# Antibody variants against a Rhizobiaceae acyl-CoA thioesterase

This site on a Rhizobiaceae acyl-CoA thioesterase posed a problem of mixed chemistry. A helix presented acidic, basic and aromatic side chains close together, while neighbouring loops offered glycine backbone, proline rings and a lysine. A binder had to pair opposite charges and cover nonpolar surface within the same small area.

Target sequence: MHSFAYISYAEEALADFWAAHAPDMPLPAFGVSRVGCQLHRALQVGETVTTAVRVSKIGGKTAGFSILMERGTELVAEAEIVWAACNPDTGEPIPLPEDLRDWLYKYLE

Starting antibody Fv: VH: QVQLQESGPGLVKPSQTLSLTCSFSGFSDITDGIRAGWIRQPSGKGLEWLAHIIRYDVKFYNPSLKSRLTISKDTSKNQVSLKITSVTAADTAVYFCAHRPSNQPAFEYWGQGTLVTVSS VL: DIQMTQSTSSLSASVGDRVTITCRASQSIDEMLNWYQQKPGKAVKLLIYYASTLQSGVPSRFSGSGSGTDYTLTISSLQQEDFATYFCQQTYDYPWTFGQGTKLEIK

Folding the sequences together gives this model.
Amino acid sequence: MHSFAYISYAEEALADFWAAHAPDMPLPAFGVSRVGCQLHRALQVGETVTTAVRVSKIGGKTAGFSILMERGTELVAEAEIVWAACNPDTGEPIPLPEDLRDWLYKYLE
Amino acid sequence: QVQLQESGPGLVKPSQTLSLTCSFSGFSDITDGIRAGWIRQPSGKGLEWLAHIIRYDVKFYNPSLKSRLTISKDTSKNQVSLKITSVTAADTAVYFCAHRPSNQPAFEYWGQGTLVTVSS
Amino acid sequence: DIQMTQSTSSLSASVGDRVTITCRASQSIDEMLNWYQQKPGKAVKLLIYYASTLQSGVPSRFSGSGSGTDYTLTISSLQQEDFATYFCQQTYDYPWTFGQGTKLEIK
Repeated sequence: MHSFAYISYAEEALADFWAAHAPDMPLPAFGVSRVGCQLHRALQVGETVTTAVRVSKIGGKTAGFSILMERGTELVAEAEIVWAACNPDTGEPIPLPEDLRDWLYKYLE
Repeated sequence: QVQLQESGPGLVKPSQTLSLTCSFSGFSDITDGIRAGWIRQPSGKGLEWLAHIIRYDVKFYNPSLKSRLTISKDTSKNQVSLKITSVTAADTAVYFCAHRPSNQPAFEYWGQGTLVTVSS
Repeated sequence: DIQMTQSTSSLSASVGDRVTITCRASQSIDEMLNWYQQKPGKAVKLLIYYASTLQSGVPSRFSGSGSGTDYTLTISSLQQEDFATYFCQQTYDYPWTFGQGTKLEIK
């Protein structure tokens, strides 16, 4: 399986996590500032993975997410996605709202 | 407008539990959570953050004292409490409660502080 | 733990002086830095948050700046009521920590 497929799985998992858990509060715009992926084993056609999303880092202006892709107990891949809070009109970095930082701590490691 | 008042024992003997209460006034209904914490200052020394509680009833403790600290809230009384077990002379300090509004990363409102002395 | 260092423990100045108080973090704290004023017998007062945002009701002679590990509080023209002890605090990561304080005294 191509390496972009694992990144796509990680981004989909993070989107699903956000859709399921996002707090009912005003949110900043987010841009992706970093994506990384470590591959441990290739997936074959027809294999399924489970994904586990956790908050791995909480900065002043950024939030880091770790996405574990597993088959059974075997770690297949591990991704990191970093979001940066931005002003939606200017694109400039802004601080994470403190309510959002507090919410993210609920999911930290 | 917003006011915080600490209440504490003044004098505590070593090995006992220190109990502190912070009462809030001037707030509208805070049903989405009290966001408050405790800071202490030994005589002639700096400030030390001890604990705070935030929305969602999530609690944060200074790891240097974590096993001895318990923070709790009582929303019906607009109060936040701190307990410190097994106190020693090193726990002698002025104890402040402080409120962190949801839109700021800072303690905006502070009480006057209450002195607690640990002495035989 | 993130250590906050205020290298100057006391500072003497006269009314009307420009005063700068410094604060250094042991690692980058992404501008998650507050400044507080403490006077004996008074409640602690928040001056600055997010390194440079002035708290409502604080006189404009107070300003904050800095990034990364190095931060400053500036009082552009010192007033009689500004003689106090000043603390920085980081809120980047737990445990939240304060600098040791800088006492500003009348020269």

Residues are numbered sequentially along each chain, not by an antibody scheme. Binder residues are marked heavy or light, and all others belong to the target. None of these binders was made or tested, so all structures and binding effects are predictions. Each step was compared with the reference, meaning the best design up to that point.

## 1. Light M32F

Light M32F was predicted to weaken binding greatly. The methionine, in CDR-L1, had rested against G60 and R101, between the target's glycine loop and its helix. The phenylalanine variant could not be placed reliably on the target. A rigid benzene ring may have been unable to fit where a flexible chain could.

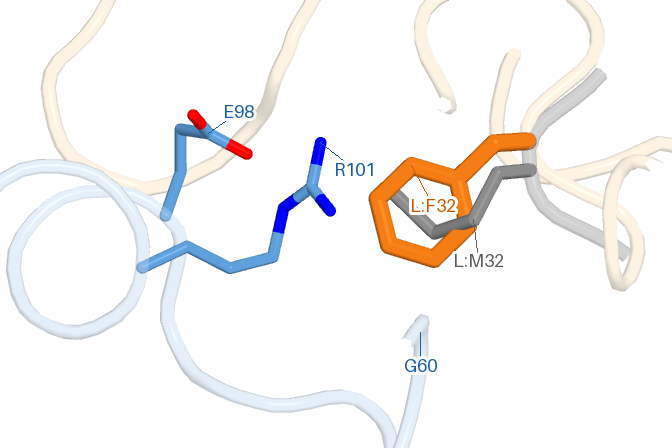
Light M32F is shown with the old side chain in gray, the new one in orange, and target G60, E98 and R101 in blue. Throughout, dashed lines are the polar contacts of just the one model drawn; the text goes by what most predictions agree on, which may be fewer bonds.

## 2. Light Y50F

With light Y50F, predicted binding was far weaker. This CDR-L2 tyrosine had lain against P95, and removing its hydroxyl left no dependable model of the complex. Phenylalanine keeps the ring, so that contact did not explain the loss, although the hydroxyl may have suited the polar surroundings.

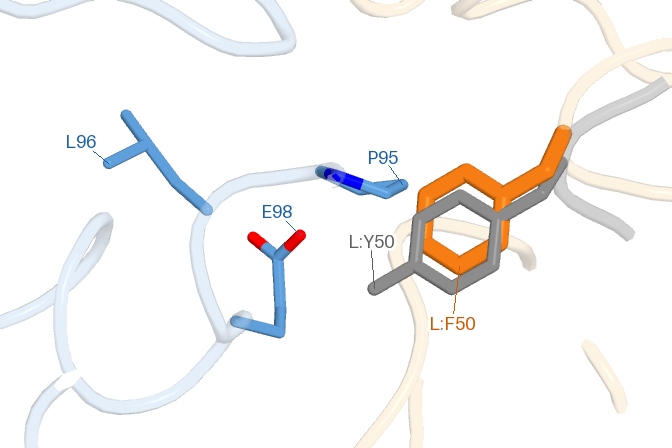
Light Y50F is shown with target P95, L96 and E98.

## 3. Heavy S102M and light D30E/M32H

Heavy S102M with light D30E/M32H was predicted to bind better, and it became the reference. In CDR-H3, heavy S102 had made a backbone-to-backbone hydrogen bond with D99. The methionine packed against D99 instead, while the backbone of neighbouring heavy N103 gained a hydrogen bond to that residue.

In CDR-L1, the longer light E30 kept the aspartate's hydrogen bonds to the backbone of G60 and K61, a natural partner for a carboxylate. Light H32 still touched G60 but no longer R101. Light Y50 also gained packing and a hydrogen bond with E98, suggesting a use for its hydroxyl. The benefit may have come from a closer fit around E98 and D99, but it could not be assigned to any one change.

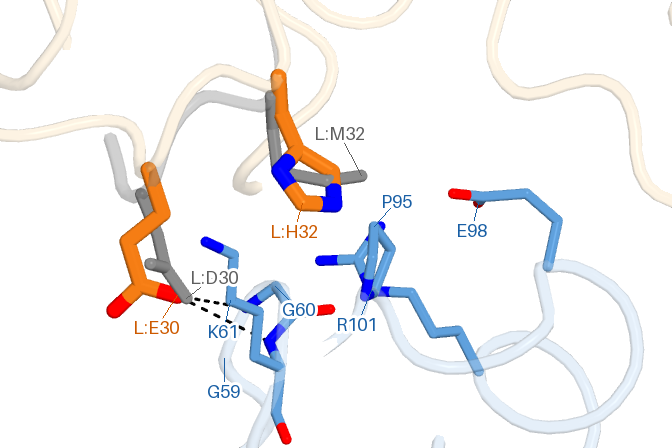
Light D30E/M32H is shown with target G59, G60, K61, P95, E98 and R101.

## 4. Light H32R

Light H32R was predicted to be tolerated, with binding about unchanged. Where histidine had simply touched G60, arginine lay against both G60 and R101, hydrogen-bonded to the backbone of G60 and L96, and formed a salt bridge with E98. It also brought a positive charge close to R101, which may have cancelled those gains. The reference kept histidine.

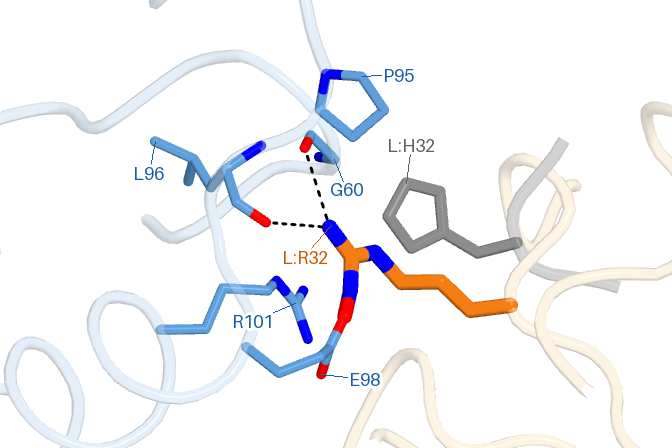
Light H32R is shown among target G60, P95, L96, E98 and R101.

## 5. Heavy R55F/N103L and light Y94W

Together, heavy R55F/N103L and light Y94W were predicted to destabilize the complex severely. In the reference, heavy R55 in CDR-H2 only grazed M25 and D99, heavy N103 held D99 through packing and a backbone hydrogen bond, and light Y94 in CDR-L3 lay against Y105. No convincing bound arrangement emerged for the variant. Placing two hydrophobic side chains beside the D99 carboxylate was a plausible cause, though the changes were not separated here.

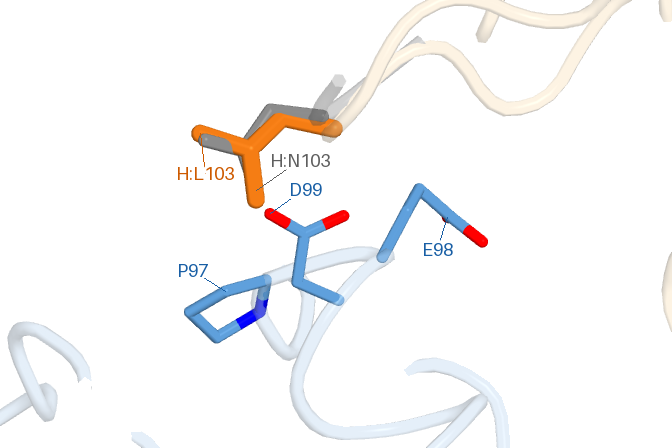
Heavy N103L is shown laid onto the earlier design's pose, with target P97, E98 and D99.

## 6. Heavy R35L/R100L and light Y92F

The variant carrying heavy R35L/R100L and light Y92F was predicted to bind far worse. Heavy R35 in CDR-H1 had formed a salt bridge with D99, and heavy R100 in CDR-H3 had paired with E98 and D102. Light Y92 in CDR-L3 had covered G59 and G60 and hydrogen-bonded to R101 through its backbone. The variant's position on the target was uncertain. Leucine cannot balance the helix's acidic groups, which probably contributed, but an effect of the missing tyrosine hydroxyl could not be excluded.

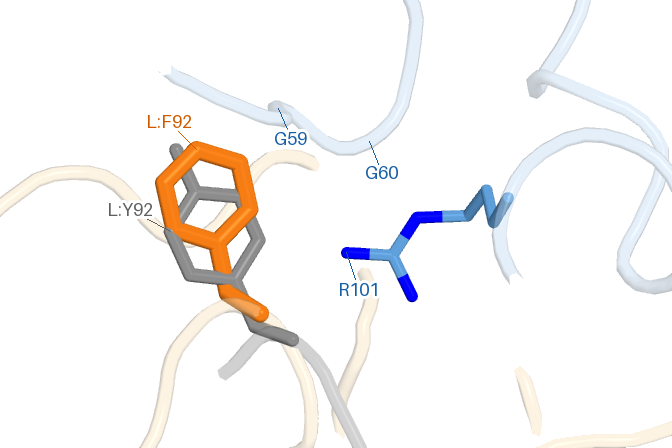
Light Y92F is shown with target G59, G60 and R101.

## 7. Heavy F60V

Predicted binding was weaker with heavy F60V. This CDR-H2 position touched Y105 before and after the change, but valine offers less surface to an aromatic ring. Contacts also disappeared across the interface: the hydrogen bond from light E30 to G60, the salt bridge from light E31 to K61, and the packing of light Y50 against P95. The phenylalanine may therefore have helped to seat the whole Fv.

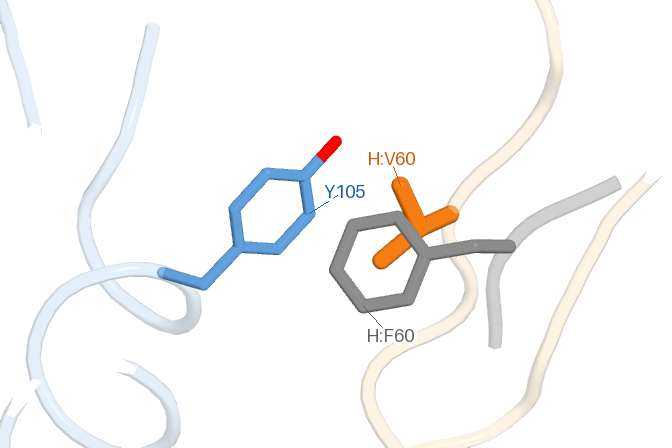
Heavy F60V is shown beside target Y105.

## 8. Heavy R100K

Heavy R100K was predicted to be highly damaging. The arginine had bridged E98 and D102, and although lysine kept the charge, the variant gave no trustworthy bound structure. Charge alone thus appeared insufficient. Arginine's flat guanidinium group reaches farther and spreads its hydrogen bonds more widely than lysine's amine, which may have mattered here.

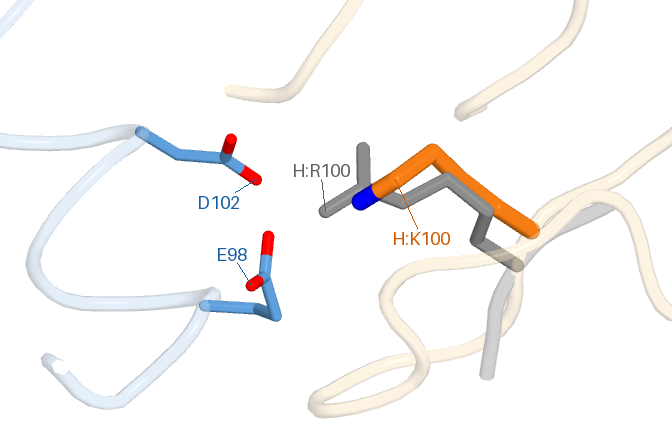
Heavy R100K is shown with target E98 and D102.

## 9. Light H32W

Light H32W was predicted to weaken binding sharply. The histidine had fitted against G60, whereas the tryptophan variant could not be positioned with any confidence. Taken with the phenylalanine result, this suggested that the space accepted a small ring or a flexible chain, even one as long as arginine, but excluded larger rigid rings.

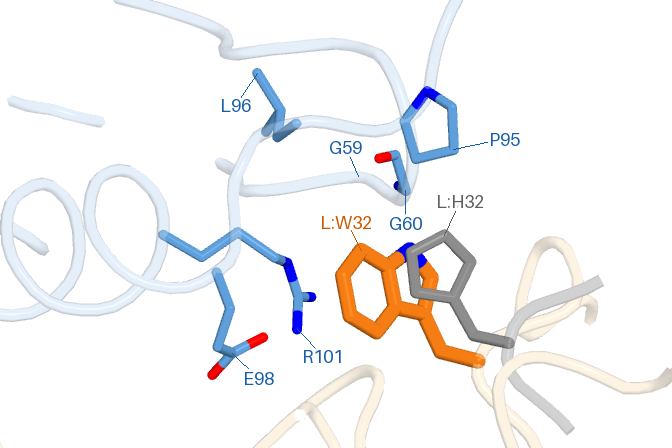
Light H32W is shown among target G59, G60, P95, L96, E98 and R101.

## 10. Heavy F107Y

Heavy F107Y was predicted to be advantageous and was carried into the reference. Neither residue at this CDR-H3 position made lasting contact with the target, so the contacts did not explain the gain. An indirect effect of the hydroxyl on loop shape or on the pairing of the heavy and light chains was possible.

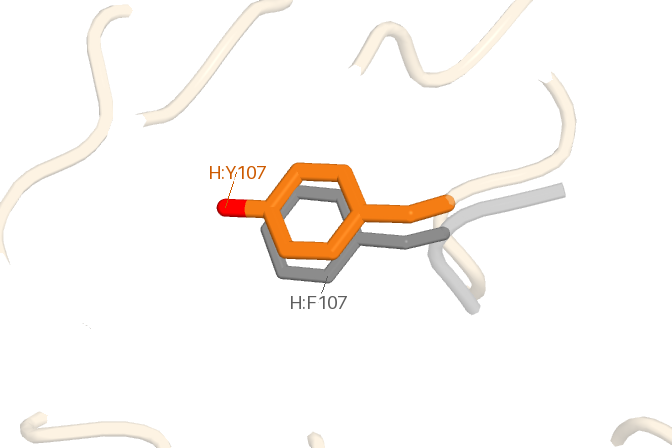
Heavy F107Y is shown with no target residue close enough to be drawn.

## 11. Heavy F60R

The heavy F60R variant was predicted to bind worse than the new reference. Arginine still lay against Y105, and heavy R100 regained a salt bridge with E98 that the reference by then lacked. However, heavy Y56 lost its packing against D102, and heavy N103 lost both its packing against D99 and a hydrogen bond to that residue's backbone. A flexible, charged chain seemed to hold the helix less well than the phenyl ring had.

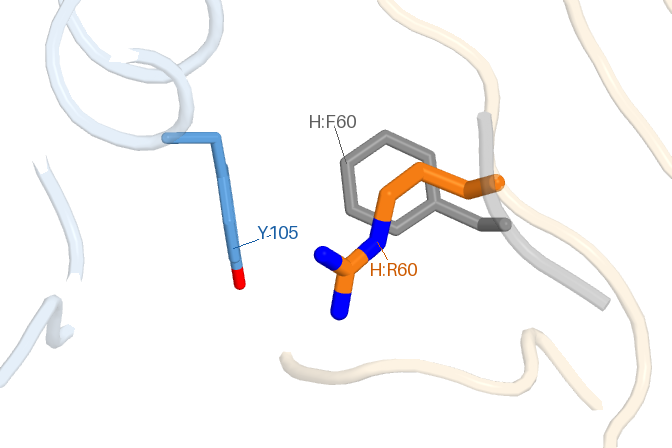
Heavy F60R is shown beside target Y105.

## 12. Heavy F60T

With heavy F60T, predicted binding was much weaker. Threonine also touched Y105, and heavy R100 again picked up E98, so the contacts did not account for the size of the loss. Valine, arginine and threonine had all reached Y105 and all fallen short, suggesting that a broad nonpolar ring mattered more than contact as such.

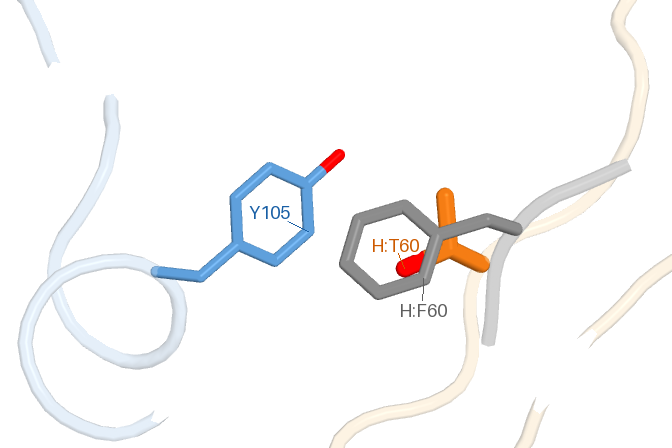
Heavy F60T is shown beside target Y105.

## 13. Light D93M

Light D93M left predicted binding about the same and was not kept. The aspartate, in CDR-L3, had only brushed Y105, and methionine made no persistent contact. The side chain probably lay too far toward the rim for its charge to matter much.

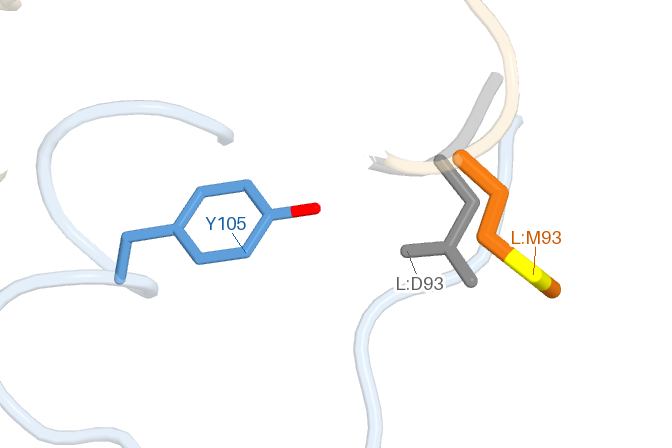
Light D93M is shown with target Y105.

## 14. Light E31Y/H32S/Y94F

Light E31Y/H32S/Y94F was predicted to destabilize the complex. Light Y31 lay against K61 where the glutamate had formed a salt bridge, and the small light S32 scarcely reached G60. Light F94 preserved the contact with Y105, while light Y50 lost its packing against E98. A looser hold on the target's glycine loop was a reasonable explanation, but no single change could be blamed.

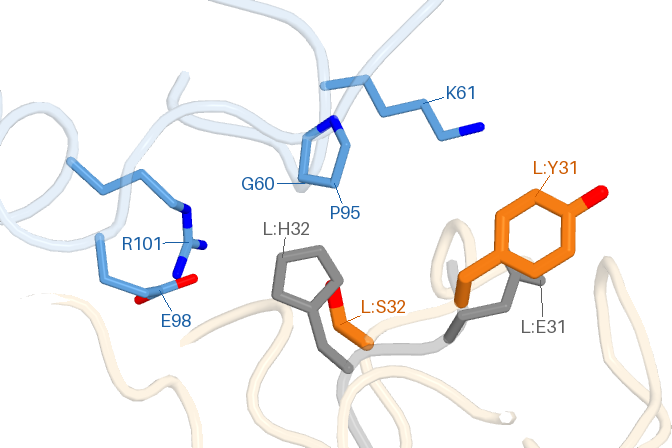
Light E31Y/H32S is shown with target G60, K61, P95, E98 and R101.

## 15. Light Y94W

On its own, light Y94W was predicted to be tolerated, with no clear gain, and tyrosine stayed in the reference. Tryptophan rested against Y105 as tyrosine had, so the position appeared to accept either ring. This pointed toward the heavy-chain changes as the source of the loss in step 5, although the reference had changed in between.

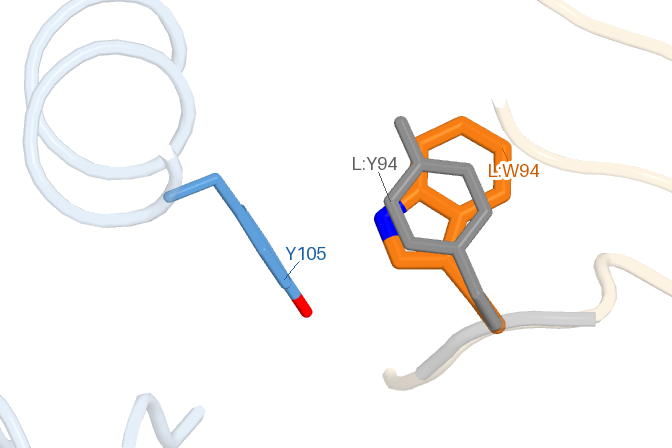
Light Y94W is shown beside target Y105.

## 16. Heavy V58I

Heavy V58I was predicted to strengthen binding and joined the reference. The valine, in CDR-H2, had made only glancing contact with K106, whereas isoleucine packed against both Y105 and K106. Its extra carbon probably closed a small gap beside the tyrosine ring and the aliphatic part of the lysine.

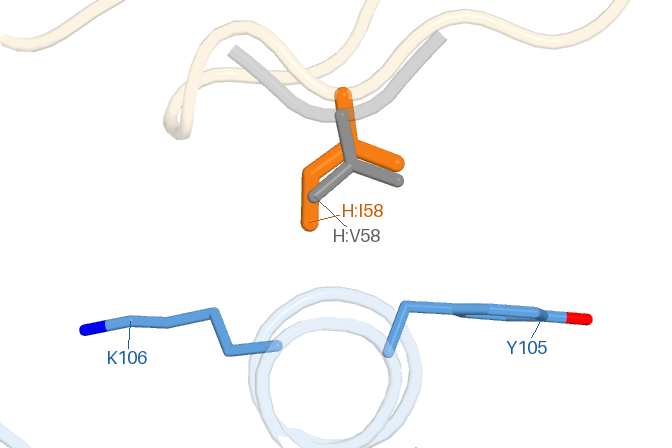
Heavy V58I is shown with target Y105 and K106.

## The resulting design and what the predictions favored

The best design came from step 16 and carried heavy V58I/S102M/F107Y and light D30E/M32H. It was predicted to bind far better than the start, and its interface was modelled with confidence.

Final sequence: VH: QVQLQESGPGLVKPSQTLSLTCSFSGFSDITDGIRAGWIRQPSGKGLEWLAHIIRYDIKFYNPSLKSRLTISKDTSKNQVSLKITSVTAADTAVYFCAHRPMNQPAYEYWGQGTLVTVSS VL: DIQMTQSTSSLSASVGDRVTITCRASQSIEEHLNWYQQKPGKAVKLLIYYASTLQSGVPSRFSGSGSGTDYTLTISSLQQEDFATYFCQQTYDYPWTFGQGTKLEIK

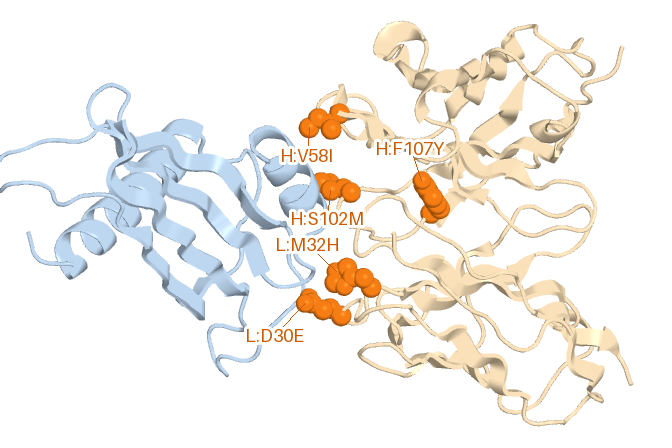
The whole final complex is shown with the target in pale blue, the binder in pale orange, and side chains that differ from the start as orange spheres.

Along the acidic part of the helix, the predictions favored arginine at heavy 100, paired with D102, and supported keeping heavy R35 opposite D99. Heavy N103 added hydrogen bonds to the backbone of E98 and D99. Light 50 was best left as tyrosine, covering P95 and hydrogen-bonding to E98.

At the helix's aromatic end, they favored close nonpolar packing: phenylalanine at heavy 60, isoleucine at heavy 58, and tyrosine or tryptophan at light 94, all against Y105. Heavy Y56, which was never varied, covered D102, W103 and K106.

At the glycine loop, the favored arrangement had light E30 bound to the backbone, light E31 paired with K61 and light Y92 lying over G59 and G60, although these positions were varied only in combinations. Histidine and arginine served about equally at light 32. Away from direct contact, tyrosine was preferred to phenylalanine at heavy 107.

The predictions argued against large rigid rings at light 32, small or charged replacements for heavy F60 and, less certainly, hydrophobic replacements for the arginines and asparagine facing the acidic patch. They also warned against two changes that looked conservative, lysine at heavy 100 and phenylalanine at light 50.